The target is a nucleotidyltransferase domain-containing protein from Candidatus Nanohaloarchaeota archaeon SVXNc, possibly just one domain of it.

Target sequence: MYIASDEEIQEFADKATELLDGRVQKIILYGSYARNEHTPGSDIDLLILVDEKNGYDRERVSELAGKWFEERNLLFSPTVLEVQDFNEKLKAGYSFHENVDDEGIEI

Starting sequence of the 67-residue minibinder: MTAEEKIIRMIEEARRRGDKETEELAETLLEAVRGGRSAYEYRDAIKALAARMARKYGPEAAREFRQ

Structure prediction before any mutation:
Amino acid sequence: MYIASDEEIQEFADKATELLDGRVQKIILYGSYARNEHTPGSDIDLLILVDEKNGYDRERVSELAGKWFEERNLLFSPTVLEVQDFNEKLKAGYSFHENVDDEGIEI
Amino acid sequence: MTAEEKIIRMIEEARRRGDKETEELAETLLEAVRGGRSAYEYRDAIKALAARMARKYGPEAAREFRQ
């Protein structure tokens, strides 16, 4: 079973940035990889923060994740959120957003 | 069949064939689906796993997973 290197994670992130037409403000690694608690078989959680979501963004990143799973045996779990929505929920104290803010690693 | 049930059957088929790499990939996907994310989020990974099984075991063995 595979563990992604930092280079492989950055490669996925760079490709996702290309797919989303320059709208990406930042990409945050979170979850077990960010906590250094990942094992072989852990998925790779990425939060992709964009200025404004496009109706095709979710499908595009899902297809990219499927391609990496098929070709590289790495399971990425990308989530696309608008940066304003993320910041509003973080300010409101939602636990997911606080956890990502606390443990996440900008890549 | 639900996405979770489909993945479980993929695990069983890979195990029956002694294909440990495919079994481990399917287990990774099952844990991700059970981790609270929507199975819809993983539809392309599920399709990729089915395609892998079709390539390795033949299309008949993978037919039920390609729905």

The site spans a target helix running from R58 to E70, neighbouring strands carrying D45, F76, S77 and T79, and loop residues including M1, D43, N73 and L75. The binder meets it with its second and third helices and the loop between them. Every structure and outcome here is a computed prediction, with no laboratory measurement behind it. Each round modifies the best design so far, which I call the template.

Per the model, binding after A45L moves downward relative to the template. Binder A45, on helix 3, rests against target F69. Leucine might seem a natural partner for that ring, but the variant has no reliable placement on the target. Its branched side chain may fit the space poorly.

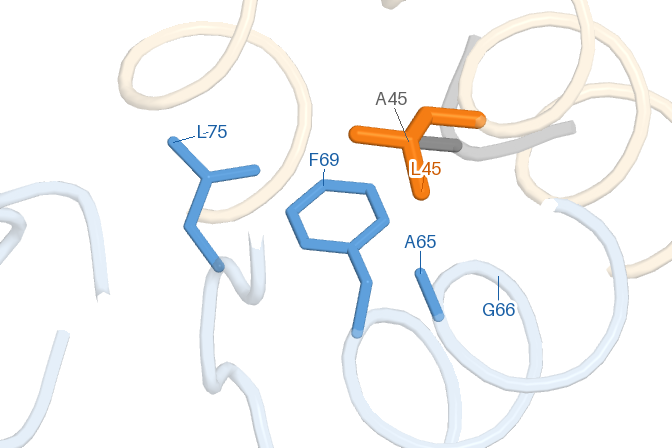
Binder change A45L near target A65, G66, F69 and L75, with the old side chain gray, the new one orange and target residues blue. Here and below, any dashes link polar atoms that lie close in one sampled model; the text goes by what most predictions agree on, which may be fewer bonds.

With E21I+L29I+E41Y, the binder is predicted to bind much less readily. In the template, E21 hydrogen-bonds to target Y2 and N73, L29 lies against target F69 and L75, and E41 forms a salt bridge with target R58. The changes remove two charges and reshape a hydrophobic contact. The model cannot dock the result with confidence, and we cannot apportion the blame.

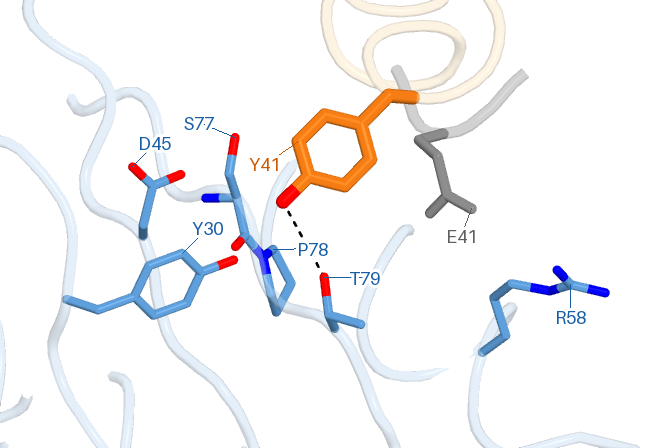
Binder change E41Y with target Y30, D45, R58, S77 and T79.

Introducing L25F sharply decreases predicted affinity. Binder L25, on helix 2, nestles against target F69 and N73, and with phenylalanine there the binding mode becomes uncertain. The residue is still hydrophobic, so I suspect the larger, rigid ring is the wrong shape.

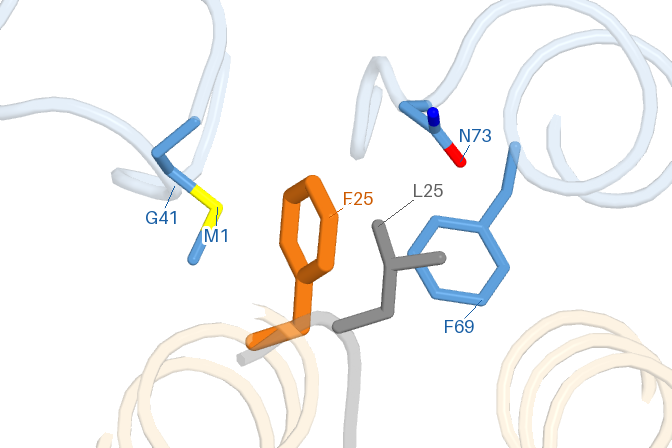
Binder change L25F with target M1, G41, F69 and N73.

Modelled binding after E21R+L29R+D44E falls a long way, and no dependable complex emerges. Binder position 21 reverses its charge, and D44, which hydrogen-bonds to target S62 and touches target E63, grows longer. Binder L29 becomes charged where it faced target F69 and L75. That looks chemically costly, though this round does not isolate it.

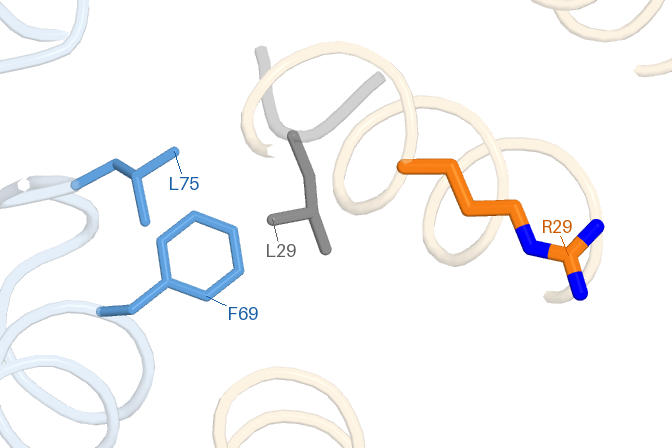
Binder change L29R near target F69 and L75, with the variant laid onto the earlier design's pose.

Carrying Y42L, the binder is expected to bind less readily. Its tyrosine does two jobs, lying against target L75 and S77 while hydrogen-bonding to target D43 and S77. Leucine keeps hydrophobic character but has neither ring nor hydroxyl, which may be why the model no longer settles on a position for the binder.

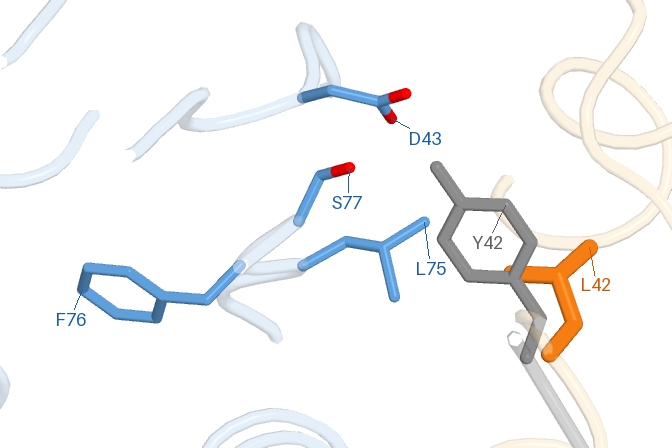
Binder change Y42L with target D43, L75, F76 and S77.

Introducing R37L lowers predicted affinity. From the binder's loop, R37 makes a salt bridge with target D45 and hydrogen bonds to target Y30 and T79. Leucine can supply none of these, and the docking becomes doubtful. This polar patch probably needs a polar partner.

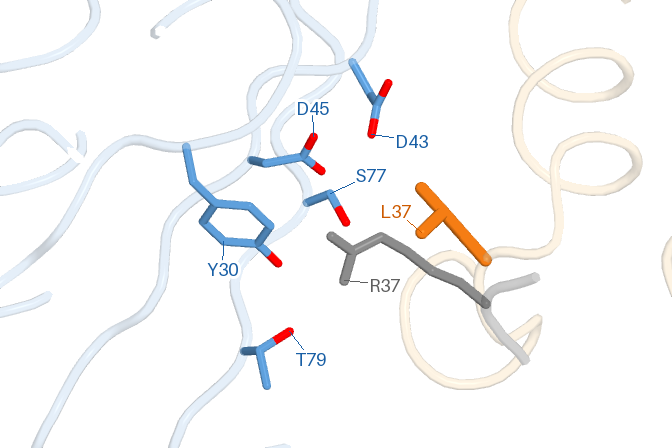
Binder change R37L with target Y30, D43, D45, S77 and T79.

Computed binding after L25K+A51L+R52H drops steeply, leaving no trustworthy pose. Binder A51 only grazes target E70, and binder R52 only brushes target N73, whereas L25 sits firmly on target F69. A lysine charge against that ring is my first suspect, but the other two changes could contribute.

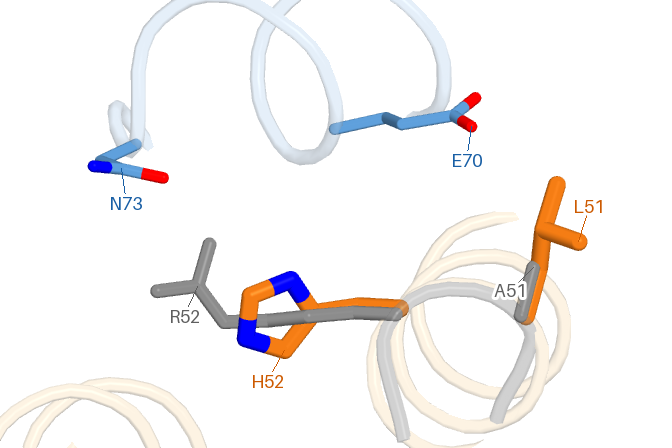
Binder changes A51L and R52H near target E70 and N73, with the variant laid onto the earlier design's pose.

With A45H, the binder is predicted to bind much more readily. Where alanine reached only target F69, histidine contacts target A65, G66, F69 and L75 and hydrogen-bonds to the backbone of target F76. Since leucine did poorly here, bulk alone seems insufficient; a flat ring that also finds a polar partner is the likelier explanation.

The surroundings adjust too. Binder T28 shifts from target L75 to F69, binder R37 leans on target D43, and binder E21 gives up its hydrogen bonds. Binder D44 now lies close to the like-charged target E63. A45H enters the template.

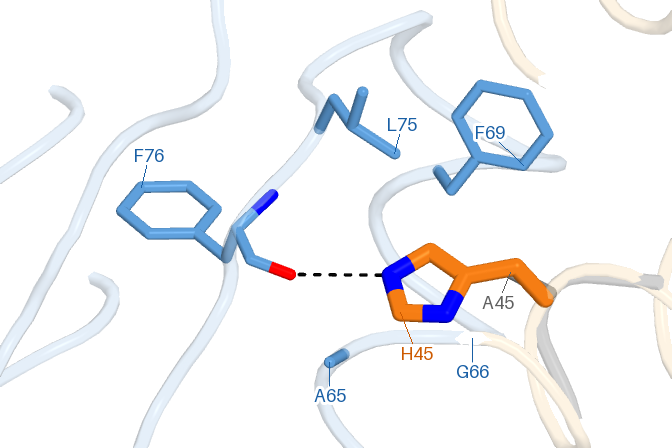
Binder change A45H with target A65, G66, F69, L75 and F76.

Introducing R37L into this new template greatly reduces predicted affinity. The arginine now forms salt bridges with target D43 and D45, and without it the model cannot place the binder securely. Binder H45 evidently does not make up for losing a positive charge beside these aspartates.

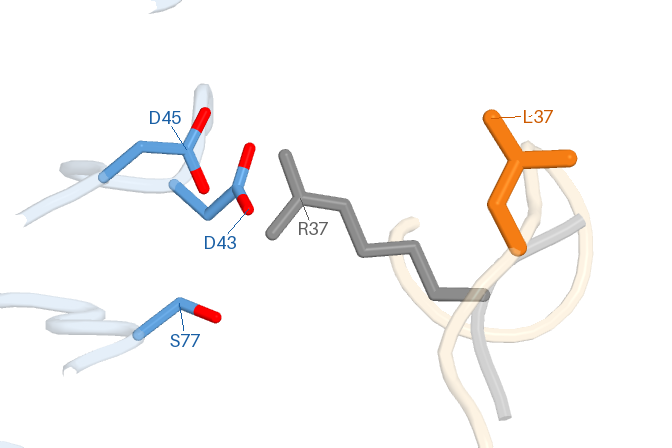
Binder change R37L with target D43, D45 and S77.

According to the model, binding after L25I+R43Y+H45F moves far downward, with no convincing complex. Binder R43 only skims target R58 and S62, while binder L25 lies on target F69 and N73. Phenylalanine at binder position 45 keeps a ring but cannot make histidine's hydrogen bond to the target F76 backbone. That fits a role for the bond, though three simultaneous changes cannot establish it.

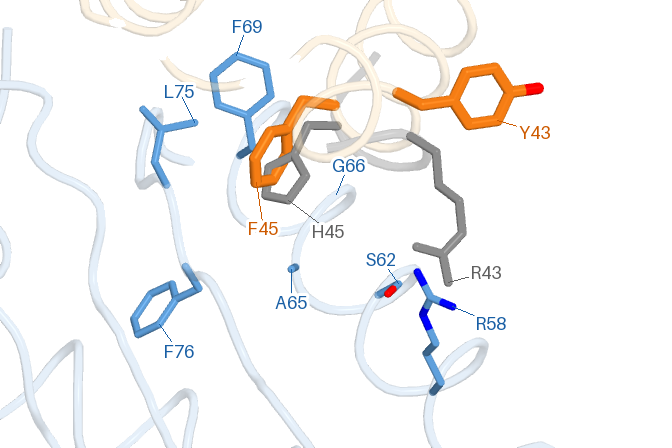
Binder changes H45F and R43Y with target R58, S62, A65, G66, F69, L75 and F76.

Given L29I alone, the binder is expected to bind far less readily. Isoleucine still touches target F69, as leucine did. Elsewhere, binder T28 loses that ring and binder R52 loses a salt bridge to target E70, while binder E21 regains its hydrogen bond to target N73. Branching nearer the backbone may disturb how the helices sit, but the contacts do not fully explain so large a penalty.

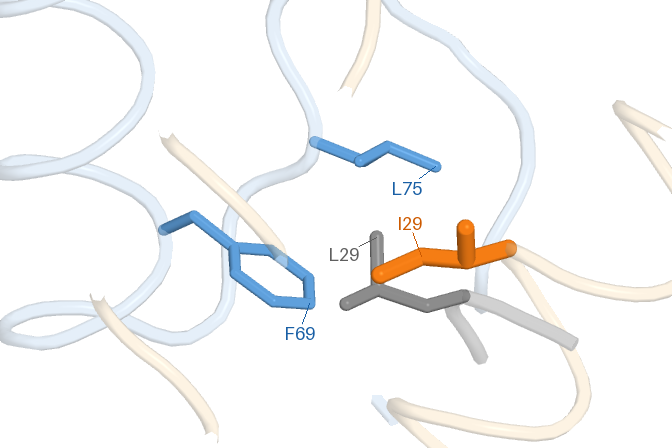
Binder change L29I with target F69 and L75.

Introducing A48N cuts predicted affinity severely. Binder A48 lies against G66 and E70 on the target helix, and the asparagine variant has no well-defined pose. Glycine lets a neighbouring helix come very close, so there is probably little room for a larger, polar side chain.

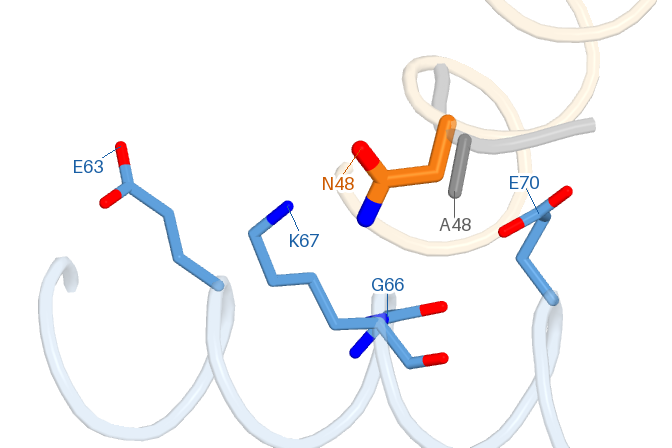
Binder change A48N with target E63, G66, K67 and E70.

Modelled binding after E41R moves upward. Binder E41 began the run paired with target R58, but in the current template it sits near the like-charged target D43. Arginine removes that apparent repulsion and hydrogen-bonds to S77 and T79 on the target strand. Together these plausibly outweigh the loss of binder R37's packing against target D43. The template now carries A45H+E41R.

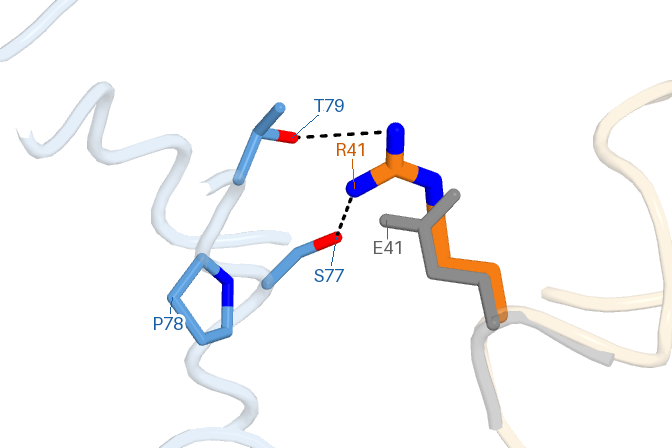
Binder change E41R with target S77, P78 and T79.

With E21K+R43N+D44G, the binder is predicted to bind more readily. Binder E21 had no persistent contact, whereas lysine lies against target N73. Binder position 43 stays marginal, with asparagine just brushing target S62. Glycine at binder position 44 removes the negative charge near target E63 and hydrogen-bonds to target S62 through its backbone.

Nearby, binder R41 gains a salt bridge with target D45, binder L25 reaches target M1, and binder R37 settles back against target D43. Binder A48 loses contact with target E70, and binder R52 loses its hydrogen bond to that residue's backbone. Shedding acidic residues may suit this acidic surface, but no single change can claim the gain. All three join the template.

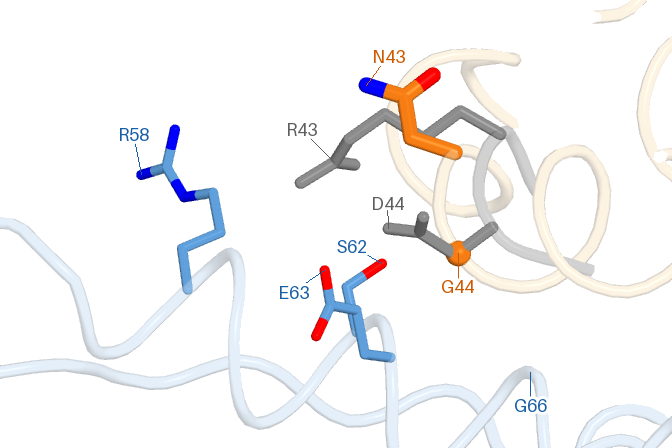
Binder changes D44G and R43N with target R58, S62, E63 and G66.

Introducing K21E+L25I+L29V decreases predicted affinity by a wide margin. Glutamate at binder position 21 lets go of target N73, and isoleucine at 25 keeps target F69 but loses M1 and N73. Valine at 29 still touches F69. Binder E24 loses its hydrogen bond to the target M1 backbone, although binder A48 regains target E70. Helix 2 appears to loosen its hold, with the individual contributions unresolved.

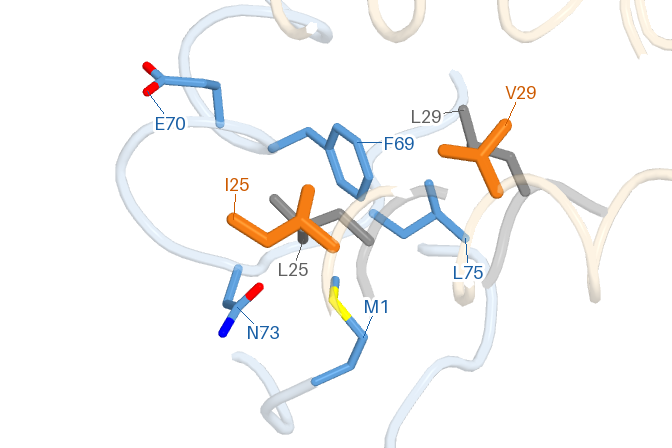
Binder changes L25I and L29V with target M1, F69, E70, N73 and L75.

Per the model, binding after K21M declines. Methionine makes no lasting contact where lysine lay against target N73, and binder L25 loses target M1. It is also long and flexible, so lysine's charged tip may be what suits this polar edge.

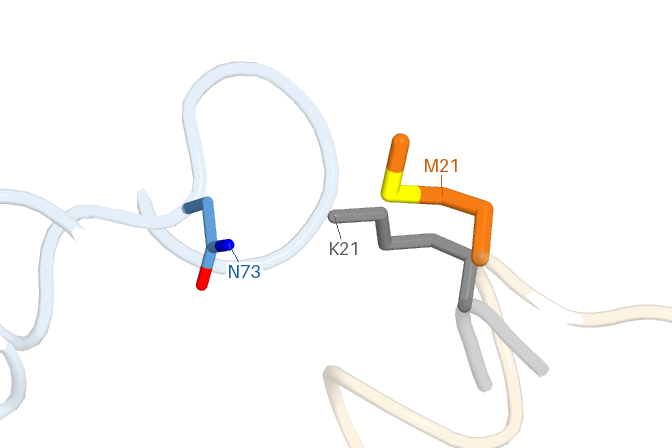
Binder change K21M with target N73.

The best design therefore carries E21K+E41R+R43N+D44G+A45H. It is predicted to bind far better than the starting design, and its interface is modelled with confidence.

Final sequence: MTAEEKIIRMIEEARRRGDKKTEELAETLLEAVRGGRSAYRYNGHIKALAARMARKYGPEAAREFRQ

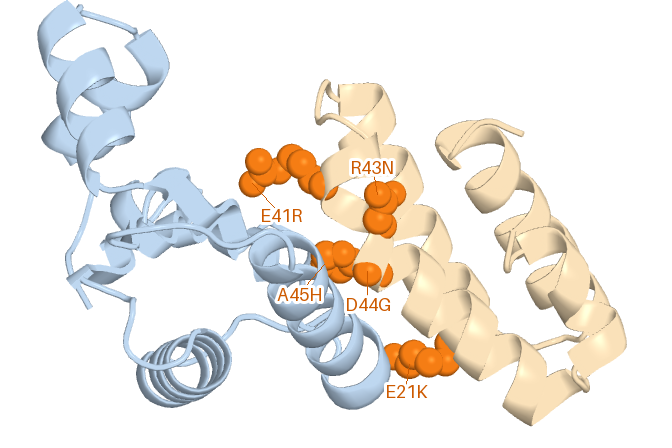
The whole final complex, with the target pale blue, the binder pale orange and side chains that differ from the start as orange spheres.

The predictions favor a binder that fits closely around target F69 and L75. Histidine at binder position 45 covers this patch and hydrogen-bonds to the target F76 backbone. Leucines at binder positions 25 and 29 flank F69, tyrosine at 42 links target L75 and D43, and a small alanine at 48 faces target G66.

Around that core, the predictions favor positive charge. Binder arginines at 37 and 41 engage target D43, D45, S77 and T79, while binder K47, R52 and R55 pair with target E63 and E70, though these three were never varied alone. Lysine is preferred to methionine at binder position 21, and glycine at 44 is accommodated, with support only from a combined change.

The things to avoid, on these predictions, are an acidic side chain beside target D43, leucine at binder positions 37, 42 or 45, and added bulk against target G66. Even conservative swaps of the binder leucines facing target F69 are risky, because this patch appears to care about shape as much as hydrophobicity.